Designing an antibody against Prophage CP4-57 regulatory protein

The target is the bacterial Prophage CP4-57 regulatory protein: MHAPSALPETGFLRLKQIIGDPDANPPVPPLVPVKKSTWWKGCANGTYPEPVKIGPRATAWRVEDIRAFIEKCGRAAA

The starting antibody Fv, numbered sequentially along each chain, is: VH: QVQLVQSGAEVRKPGASVKVSCKASGDISDDLPISWVRQAPGQGLEWMGGIIPIADLTNYAQAFQGRVTITANESTSTAYMELSSLRSEDTAIYYCARESDYGDAFAYWGAGTLVTVSS VL: DIQMTQSPSTLSASIGDRVTITCRASEGIGNDLAWYQQKPGKAPKLLIYKASKLKSGAPSRFSGSGSGTDFTLTISSLQPDDFATYYCQQDYDLPKTFGGGTKLEIK

Predicted structure:
């Protein structure tokens, strides 16, 4: 996990970059502050973006999809 | 309280396959990863692979790639591990283990299923 | 694959002793390290996760420390219930891998 506060325009995010990891060193702040089980349930039911495999044992999310989700949540709350 | 209940002991001949089940009960989410870990007699613990049931995402250790298939049935909260082309060195206790929402360690374990491979 | 080297393989100790078990990862794993206790005929039981966090319900005499590649499990005052085999495990990357185990025996 990298430390920058801003998301790049493209690329991939791993699970702990999205939901955070408060026990990591340094701690990883969440982009979407939900539990691991909540995140997976949301991915399966369409609430959250679907993952992609970026390797045989590596699952990730496109930055573009995460950014779009966060923006949608901001508009709904406003 | 989470309980993982595994199917009973199995005996197989070399070359056969075995399928072990692991049913979750209690206050547990089917969205959390389930892994299979085996332990041969007098030996340590060996991760075989796992599945995220709701996403049907599987990962296998290289040593078992091509021989192990891990599946899940969400409606019954049951995971399965099938190991094919059995050899005598596959004699082991096979555990299912499940992560919690708090870290990636195995917080919950089944009691294990003994699989004996002998001619 | 990340190899986990655990030492010693066997440790003899007396009730009341302070016991230290070590675990080394072949590459950096941050604090993604767990410790398990296993008694004969039983499934492993989680004691420590994230290198140093005590699992709810585990005795406070157990503690974990370390980060990166070098990790330690400490039992501050050994009790009869603590005679078991202990395993470290990295959960940083797949495949998840375990140390070879440390069998803690009565002296």
């Amino acid at each position: 996990m990298h430390a920058p506060s801003a998301l790049p325009e493209t690329g991939f995010l791993r699970l702990k970059q999205i939901i955070g990891d408060p026990d990591a060193n340094p701690p990883v702040p969440p982009l979407v502050p939900v539990k691991k089980s909540t995140w997976w349930k949301g991915c399966a039911n369409g609430t959250y973006p679907e993952p992609v495999k970026i390797g045989p044992r590596a699952t990730a999310w496109r930055v573009e999809d995460i950014r779009a989700f966060i923006e949608k949540c901001g508009r709904a709350a406003a | 309280q989470v309980q993982l209940v595994q199917s009973g002991a199995e005996v197989r001949k070399p070359g056969a396959s075995v399928k072990v089940s692991c049913k979750a009960s209690g206050d547990i989410s089917d969205d959390l990863p389930i892994s299979w870990v085996r332990q041969a007699p007098g030996q340590g613990l060996e991760w075989m692979g796992g599945i995220i049931p709701i996403a049907d995402l599987t990962n296998y250790a290289q040593a078992f790639q091509g021989r192990v298939t891990i599946t899940a049935n969400e409606s019954t909260s049951t995971a399965y591990m099938e190991l094919s082309s059995l050899r005598s060195e596959d004699t082991a206790i096979y555990y299912c283990a499940r992560e919690s929402d708090y870290g990636d360690a195995f917080a919950y374990w089944g009691a294990g299923t003994l699989v004996t491979v002998s001619s | 694959d990340i190899q986990m080297t655990q030492s010693p393989s066997t440790l003899s100790a007396s009730i009341g002793d302070r016991v230290t078990i070590t675990c080394r990862a072949s590459e950096g794993i941050g604090n993604d390290l767990a410790w398990y206790q296993q008694k004969p005929g039983k499934a492993p039981k989680l004691l420590i996760y994230k290198a140093s966090k005590l699992k709810s319900g585990a005795p406070s005499r157990f503690s974990g420390s370390g980060s990166g590649t070098d990790f330690t499990l400490t039992i501050s005052s050994l009790q009869p219930d603590d005679f078991a085999t202990y395993y470290c495990q990295q959960d940083y990357d797949l495949p998840k891998t375990f140390g070879g185990g440390t069998k803690l025996e009565i002296k």

All structures and binding effects here are computed predictions, not experimental findings.

1. Problem: Heavy-chain N59, in CDR-H2, only grazes target K53, P56 and R57. What does N59->L do to the starting design, our first baseline? Solution: Predicted affinity decreases, and the baseline stays. The mutant cannot be placed reliably on the target. A greasy leucine may be a poor neighbor for the charged K53 and R57.

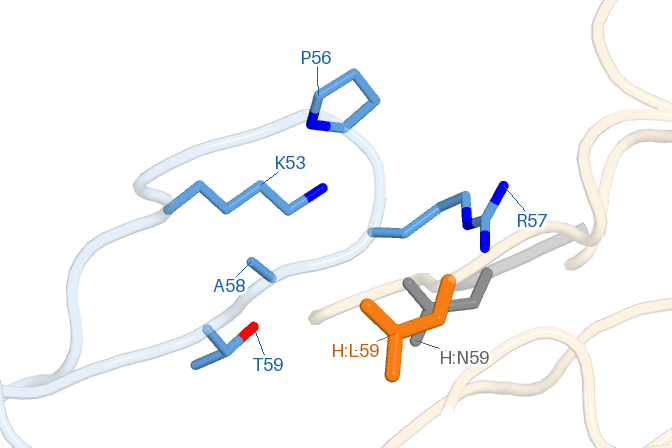
Heavy-chain N59->L near target K53, P56 and R57, with the old side chain in gray, the new one in orange and target residues in blue. Throughout, dashed lines are the polar contacts of just the one model drawn; the discussion ignores those that don't recur across predictions.

2. Problem: Heavy-chain L57 rests against target W40, heavy-chain T58 makes a backbone hydrogen bond to target K53, and light-chain L94 lies against target R57. How does heavy-chain L57->I/T58->R/N59->K fare together with light-chain L94->F? Solution: Predicted affinity falls sharply, so nothing is kept. No dependable pose emerges. Adding positive charges near target K53 and R57 could cause repulsion, though no mutation is tested alone.

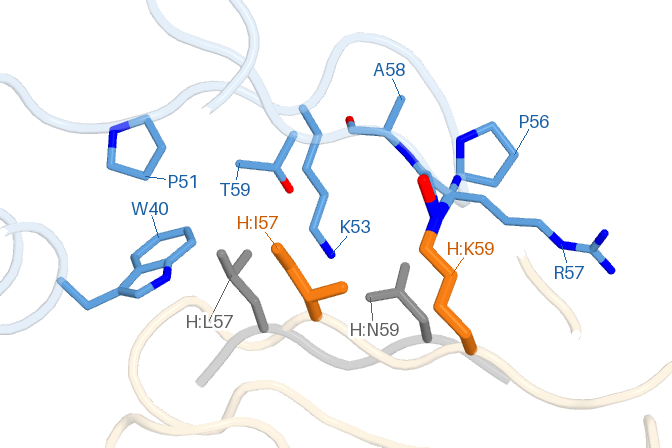
Heavy-chain L57->I/N59->K, with target residues including W40, K53 and R57.

3. Problem: Heavy-chain D101, in CDR-H3, touches target K35 and hydrogen bonds to target S37 and the backbone of K36 and S37. What follows from D101->N? Solution: The result is a large decrease in predicted affinity, and the baseline holds. The binding pose becomes uncertain. Asparagine has nearly the same shape, so the charged carboxylate probably matters, as a strong hydrogen bond acceptor in lysine-rich surroundings.

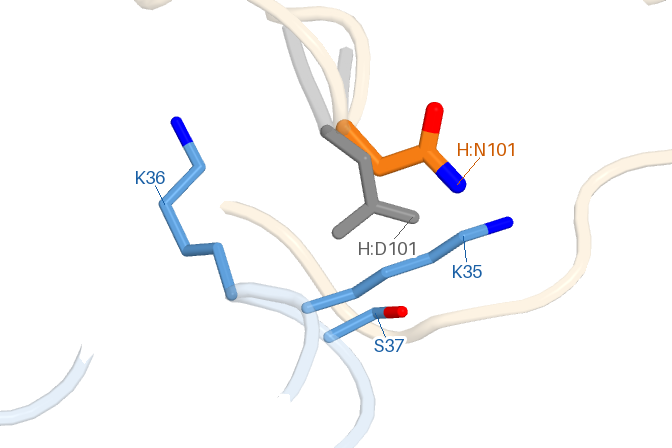
Heavy-chain D101->N, laid onto the earlier design's pose, beside target K35, K36 and S37.

4. Problem: On the heavy chain, D31 contacts target S37 and K41, I54 contacts target K41 and A44, and the backbone of S100 hydrogen bonds to target K36. What happens with heavy-chain D31->F/I54->V/N59->S/S100->T? Solution: Predicted affinity increases, making this mutant the baseline. F31 keeps the S37 and K41 contacts, V54 meets W40 and A44, S59 settles against R57, and T100 retains the backbone bond. Better packing may explain the gain, but the credit belongs to the set.

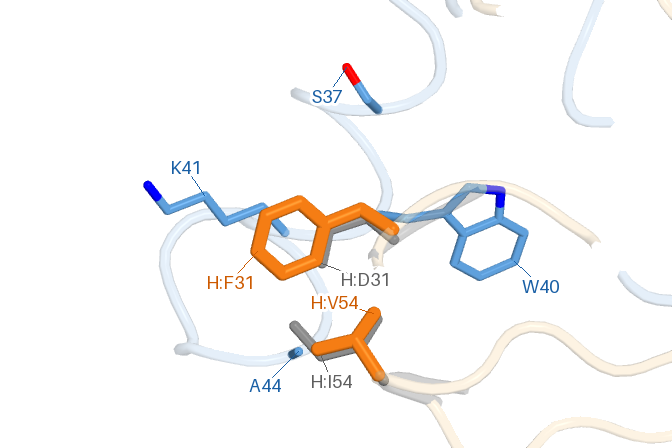
Heavy-chain D31->F/I54->V beside target S37, W40, K41 and A44.

5. Problem: Heavy-chain S59 now sits against target R57. What is the effect of S59->D? Solution: Predicted affinity rises, and D59 joins the baseline. The aspartate keeps the R57 contact and forms a salt bridge with target K53. A negative charge appears to suit this basic patch, which also fits the poor showing of leucine here.

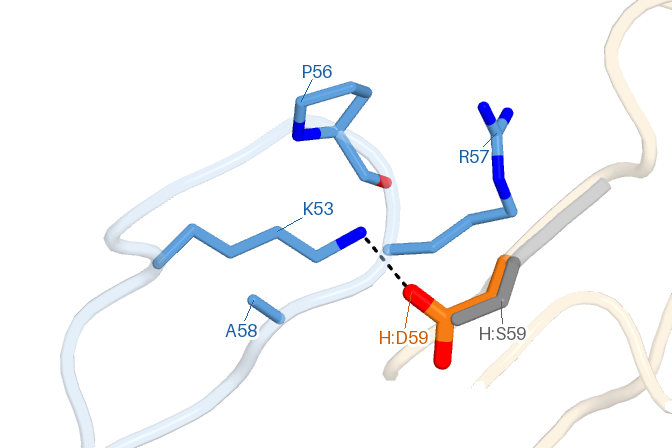
Heavy-chain S59->D with target K53, P56, R57 and A58.

6. Problem: Heavy-chain T100 hydrogen bonds to target K36 through its backbone. How does T100->V, which trades a hydroxyl for a methyl, compare? Solution: Predicted affinity drops steeply, and T100 stays. The backbone bond survives and heavy-chain D101 gains packing against target S37, while heavy-chain V54 and L57 lose contact with target W40 and K53, respectively. The hydroxyl, shared by the original serine, may help shape the loop, but the contacts do not settle this.

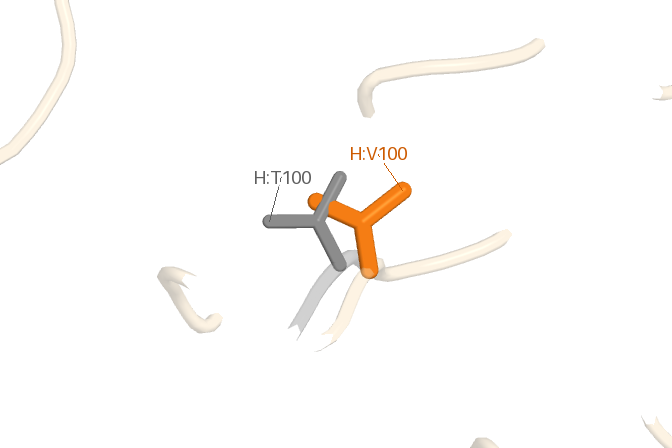
Heavy-chain T100->V, with no target residue close enough to be drawn.

7. Problem: Heavy-chain I28, in CDR-H1, brushes target S37. What does I28->V bring? Solution: Predicted affinity is essentially unchanged, so the baseline keeps I28. Valine does nestle against S37, but this peripheral position seems to accept either branched side chain.

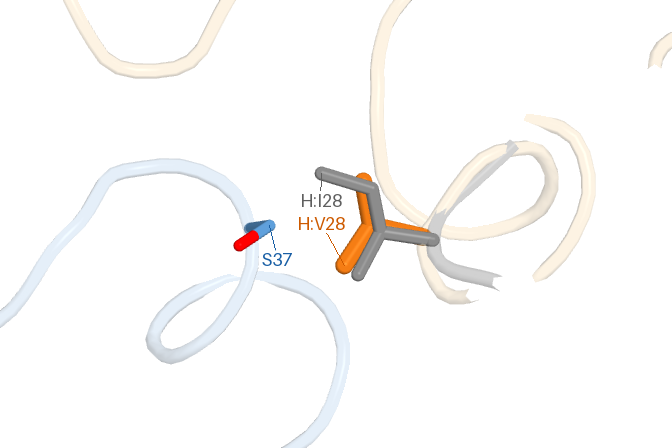
Heavy-chain I28->V next to target S37.

8. Problem: Heavy-chain A55, in CDR-H2, touches target W40. What comes of A55->M? Solution: This mutant increases predicted affinity and becomes the baseline. M55 keeps W40 and reaches target C43, A44 and P51, although heavy-chain V54 gives up its W40 contact. The long, flexible side chain likely covers nonpolar surface that alanine leaves exposed.

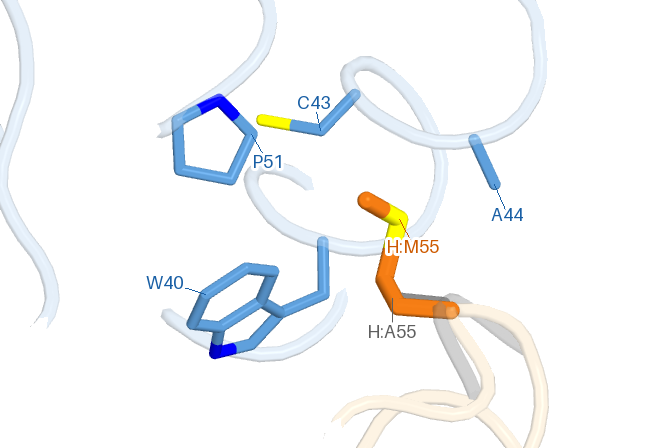
Heavy-chain A55->M with target W40, C43, A44 and P51.

9. Problem: Heavy-chain L57 contacts target W40, heavy-chain T100 and D101 hydrogen bond to the target's K36 and S37 stretch, and light-chain L94 contacts target R57. What about heavy-chain L57->A/T100->S/D101->V with light-chain L94->K? Solution: Predicted affinity decreases greatly, leaving the baseline in place. The modelled complex is too uncertain to read. Losing the D101 carboxylate is a plausible cause, given trial 3, but the other mutations may contribute.

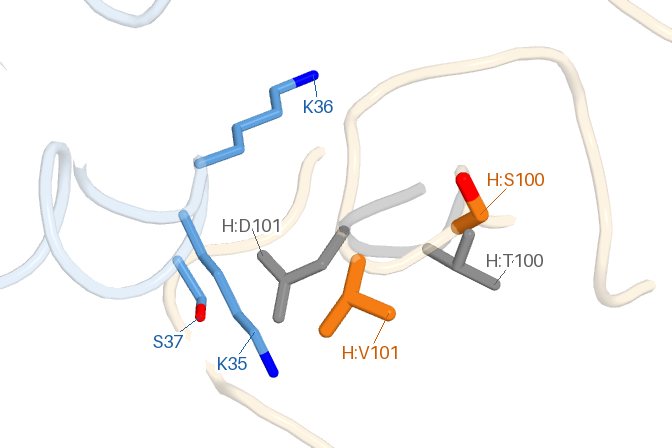
Heavy-chain T100->S/D101->V near target K35, K36 and S37.

10. Problem: Light-chain K53, in CDR-L2, lies against target D23 and forms a salt bridge with it. How does K53->R perform? Solution: Predicted affinity stays about level, and the lysine remains. Arginine makes the same contact and salt bridge, suggesting that either positive side chain serves.

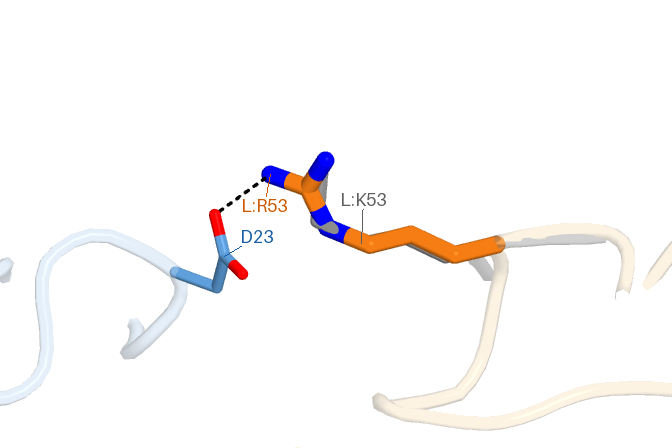
Light-chain K53->R beside target D23.

11. Problem: Heavy-chain F31 contacts target S37 and K41, while heavy-chain V54 and M55 meet the patch around target A44. What if heavy-chain F31->D/V54->I/M55->A restores the starting residues, and light-chain L94->D puts an acid by target R57? Solution: A large loss of predicted affinity follows, and the baseline is retained. No trustworthy pose is found. Giving up the M55 packing probably costs something. Yet the starting design has a defined pose with those restored residues, so light-chain D94 is also a suspect.

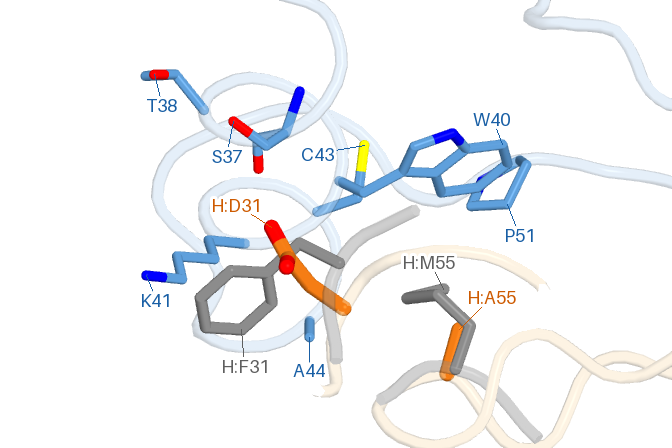
Heavy-chain F31->D/M55->A, with target residues including S37, W40, K41 and A44.

12. Problem: Heavy-chain M55 and L57 both touch target W40, and heavy-chain Y102 skims target D23 and K35. Light-chain N31 hydrogen bonds to the backbone of target D23 and contacts A24. Where does heavy-chain M55->Q/L57->Y/Y102->F with light-chain N31->L lead? Solution: Predicted affinity is far lower, and none of these is kept. The mutant's placement is unresolved. Polar glutamine may suit the W40 patch poorly, and leucine has no side-chain hydrogen bond to offer, but the effects cannot be separated.

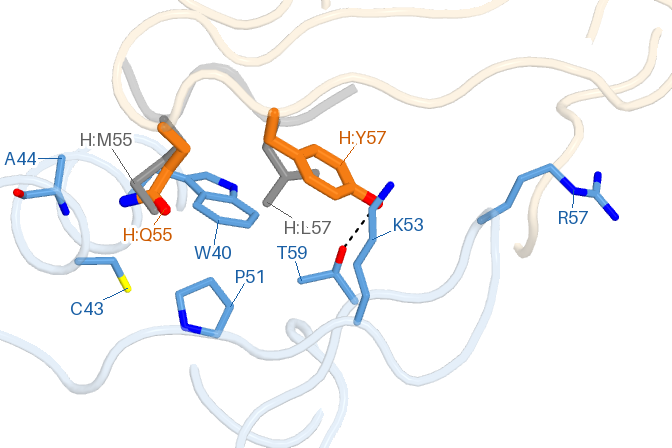
Heavy-chain M55->Q/L57->Y, with target residues including W40, C43, A44 and P51.

13. Problem: Heavy-chain L32, in CDR-H1, fits against target K36 and S37. What does L32->V change? Solution: Predicted affinity goes down, so L32 stays. Valine keeps S37 but loses K36. Heavy-chain L57, D101 and Y102 gain packing against target T59, S37 and K35, respectively, apparently without compensating. Valine is probably too short.

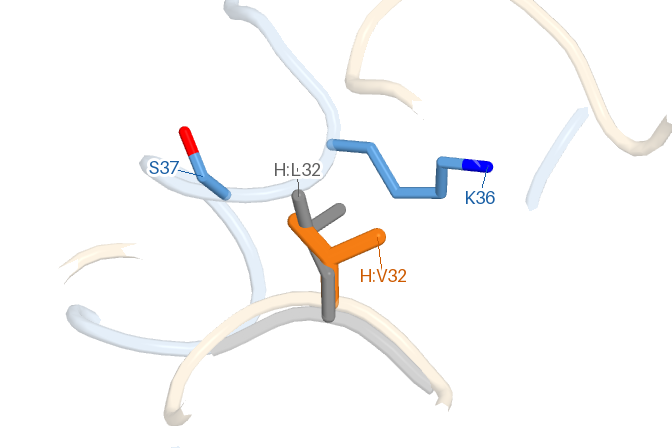
Heavy-chain L32->V beside target K36 and S37.

14. Problem: At the same spot by target K36 and S37, how does heavy-chain L32->Q fare? Solution: Predicted affinity decreases severely, and the baseline again keeps leucine. Glutamine touches only S37, and heavy-chain D101 loses its hydrogen bond to the K36 backbone. Together with valine, this suggests that the position needs both reach and nonpolar character.

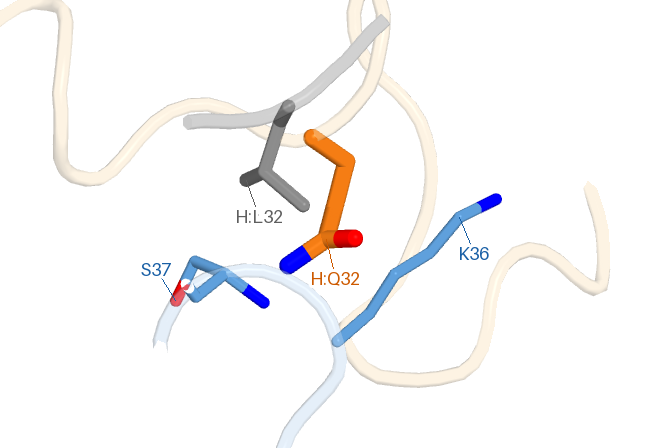
Heavy-chain L32->Q beside target K36 and S37.

15. Problem: Heavy-chain S29 grazes target S37. On the light chain, N31 contacts target D23 and A24, and L94 contacts target R57. Light-chain K50 touches target D23 and forms a salt bridge with D21, close to the like-charged K16. What does heavy-chain S29->G with light-chain N31->R/K50->R/L94->E do? Solution: Predicted affinity falls a long way, and the baseline stands. G29 has no lasting target contact, R31 keeps the bond to the D23 backbone but loses A24, R50 moves its salt bridge from D21 to D23, and E94 scarcely reaches R57. Any of these shifts could contribute.

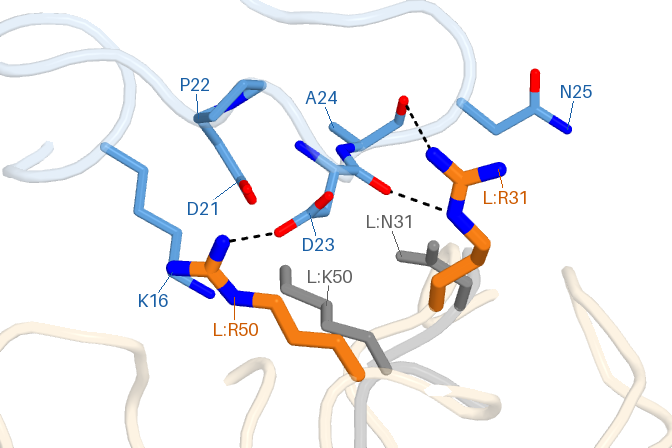
Light-chain N31->R/K50->R, with target residues including K16, D21, D23 and A24.

16. Problem: Light-chain L94, in CDR-L3, leans on target R57. What does L94->E do alone? Solution: Predicted affinity decreases, and L94 is kept. Despite its opposite charge, glutamate makes no salt bridge and only brushes R57. Leucine's packing seems more useful than a nearby acid. The loss is smaller than in trial 15, implying that the other mutations there also carry a cost.

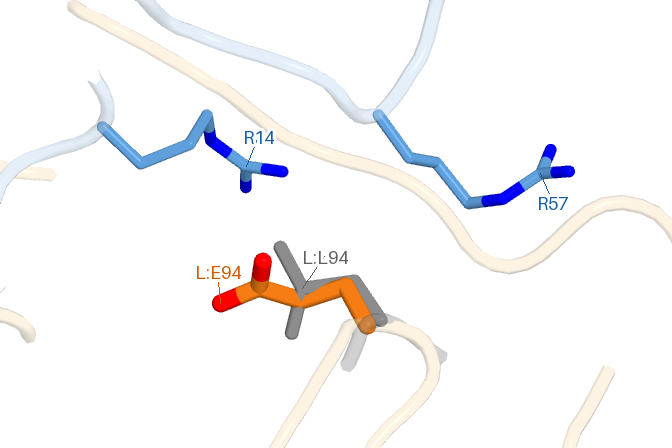
Light-chain L94->E with target R14 and R57.

The best design is the mutant from trial 8, which carries heavy-chain D31->F/I54->V/A55->M/N59->D/S100->T. Its predicted affinity is far higher than the starting design's, and its interface is modelled with confidence.

Its sequence is: VH: QVQLVQSGAEVRKPGASVKVSCKASGDISDFLPISWVRQAPGQGLEWMGGIIPVMDLTDYAQAFQGRVTITANESTSTAYMELSSLRSEDTAIYYCARETDYGDAFAYWGAGTLVTVSS VL: DIQMTQSPSTLSASIGDRVTITCRASEGIGNDLAWYQQKPGKAPKLLIYKASKLKSGAPSRFSGSGSGTDFTLTISSLQPDDFATYYCQQDYDLPKTFGGGTKLEIK

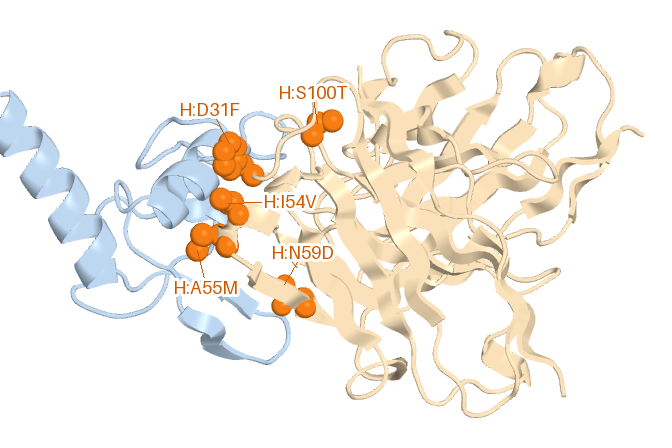
The final complex, with the target in pale blue, the binder in pale orange and the side chains that differ from the start as orange spheres.

So what does this target want? Around target K35, K36 and S37, the predictions favor an acidic CDR-H3. Heavy-chain D101 supplies hydrogen bonds, while heavy-chain E99 and D104, never varied here, form salt bridges with target K36, and D104 also with K16. Heavy-chain position 100 does well with threonine, and position 32 prefers leucine, next to F31.

On the patch formed by target W40, C43, A44 and P51, the predictions favor nonpolar side chains, notably the long heavy-chain M55, flanked by I52, V54 and L57. By target K53 and R57, they favor aspartate at heavy-chain 59 and leucine at light-chain 94. The target's acidic D21 and D23 are met by light-chain K50 and K53, with arginine doing about as well at 53.

The predictions argue against neutralizing heavy-chain D101, replacing the T100 hydroxyl with a methyl, making L32 shorter or polar, or putting leucine at heavy-chain 59. They also disfavor glutamate at light-chain 94, where an opposite charge nearby does not yield a salt bridge.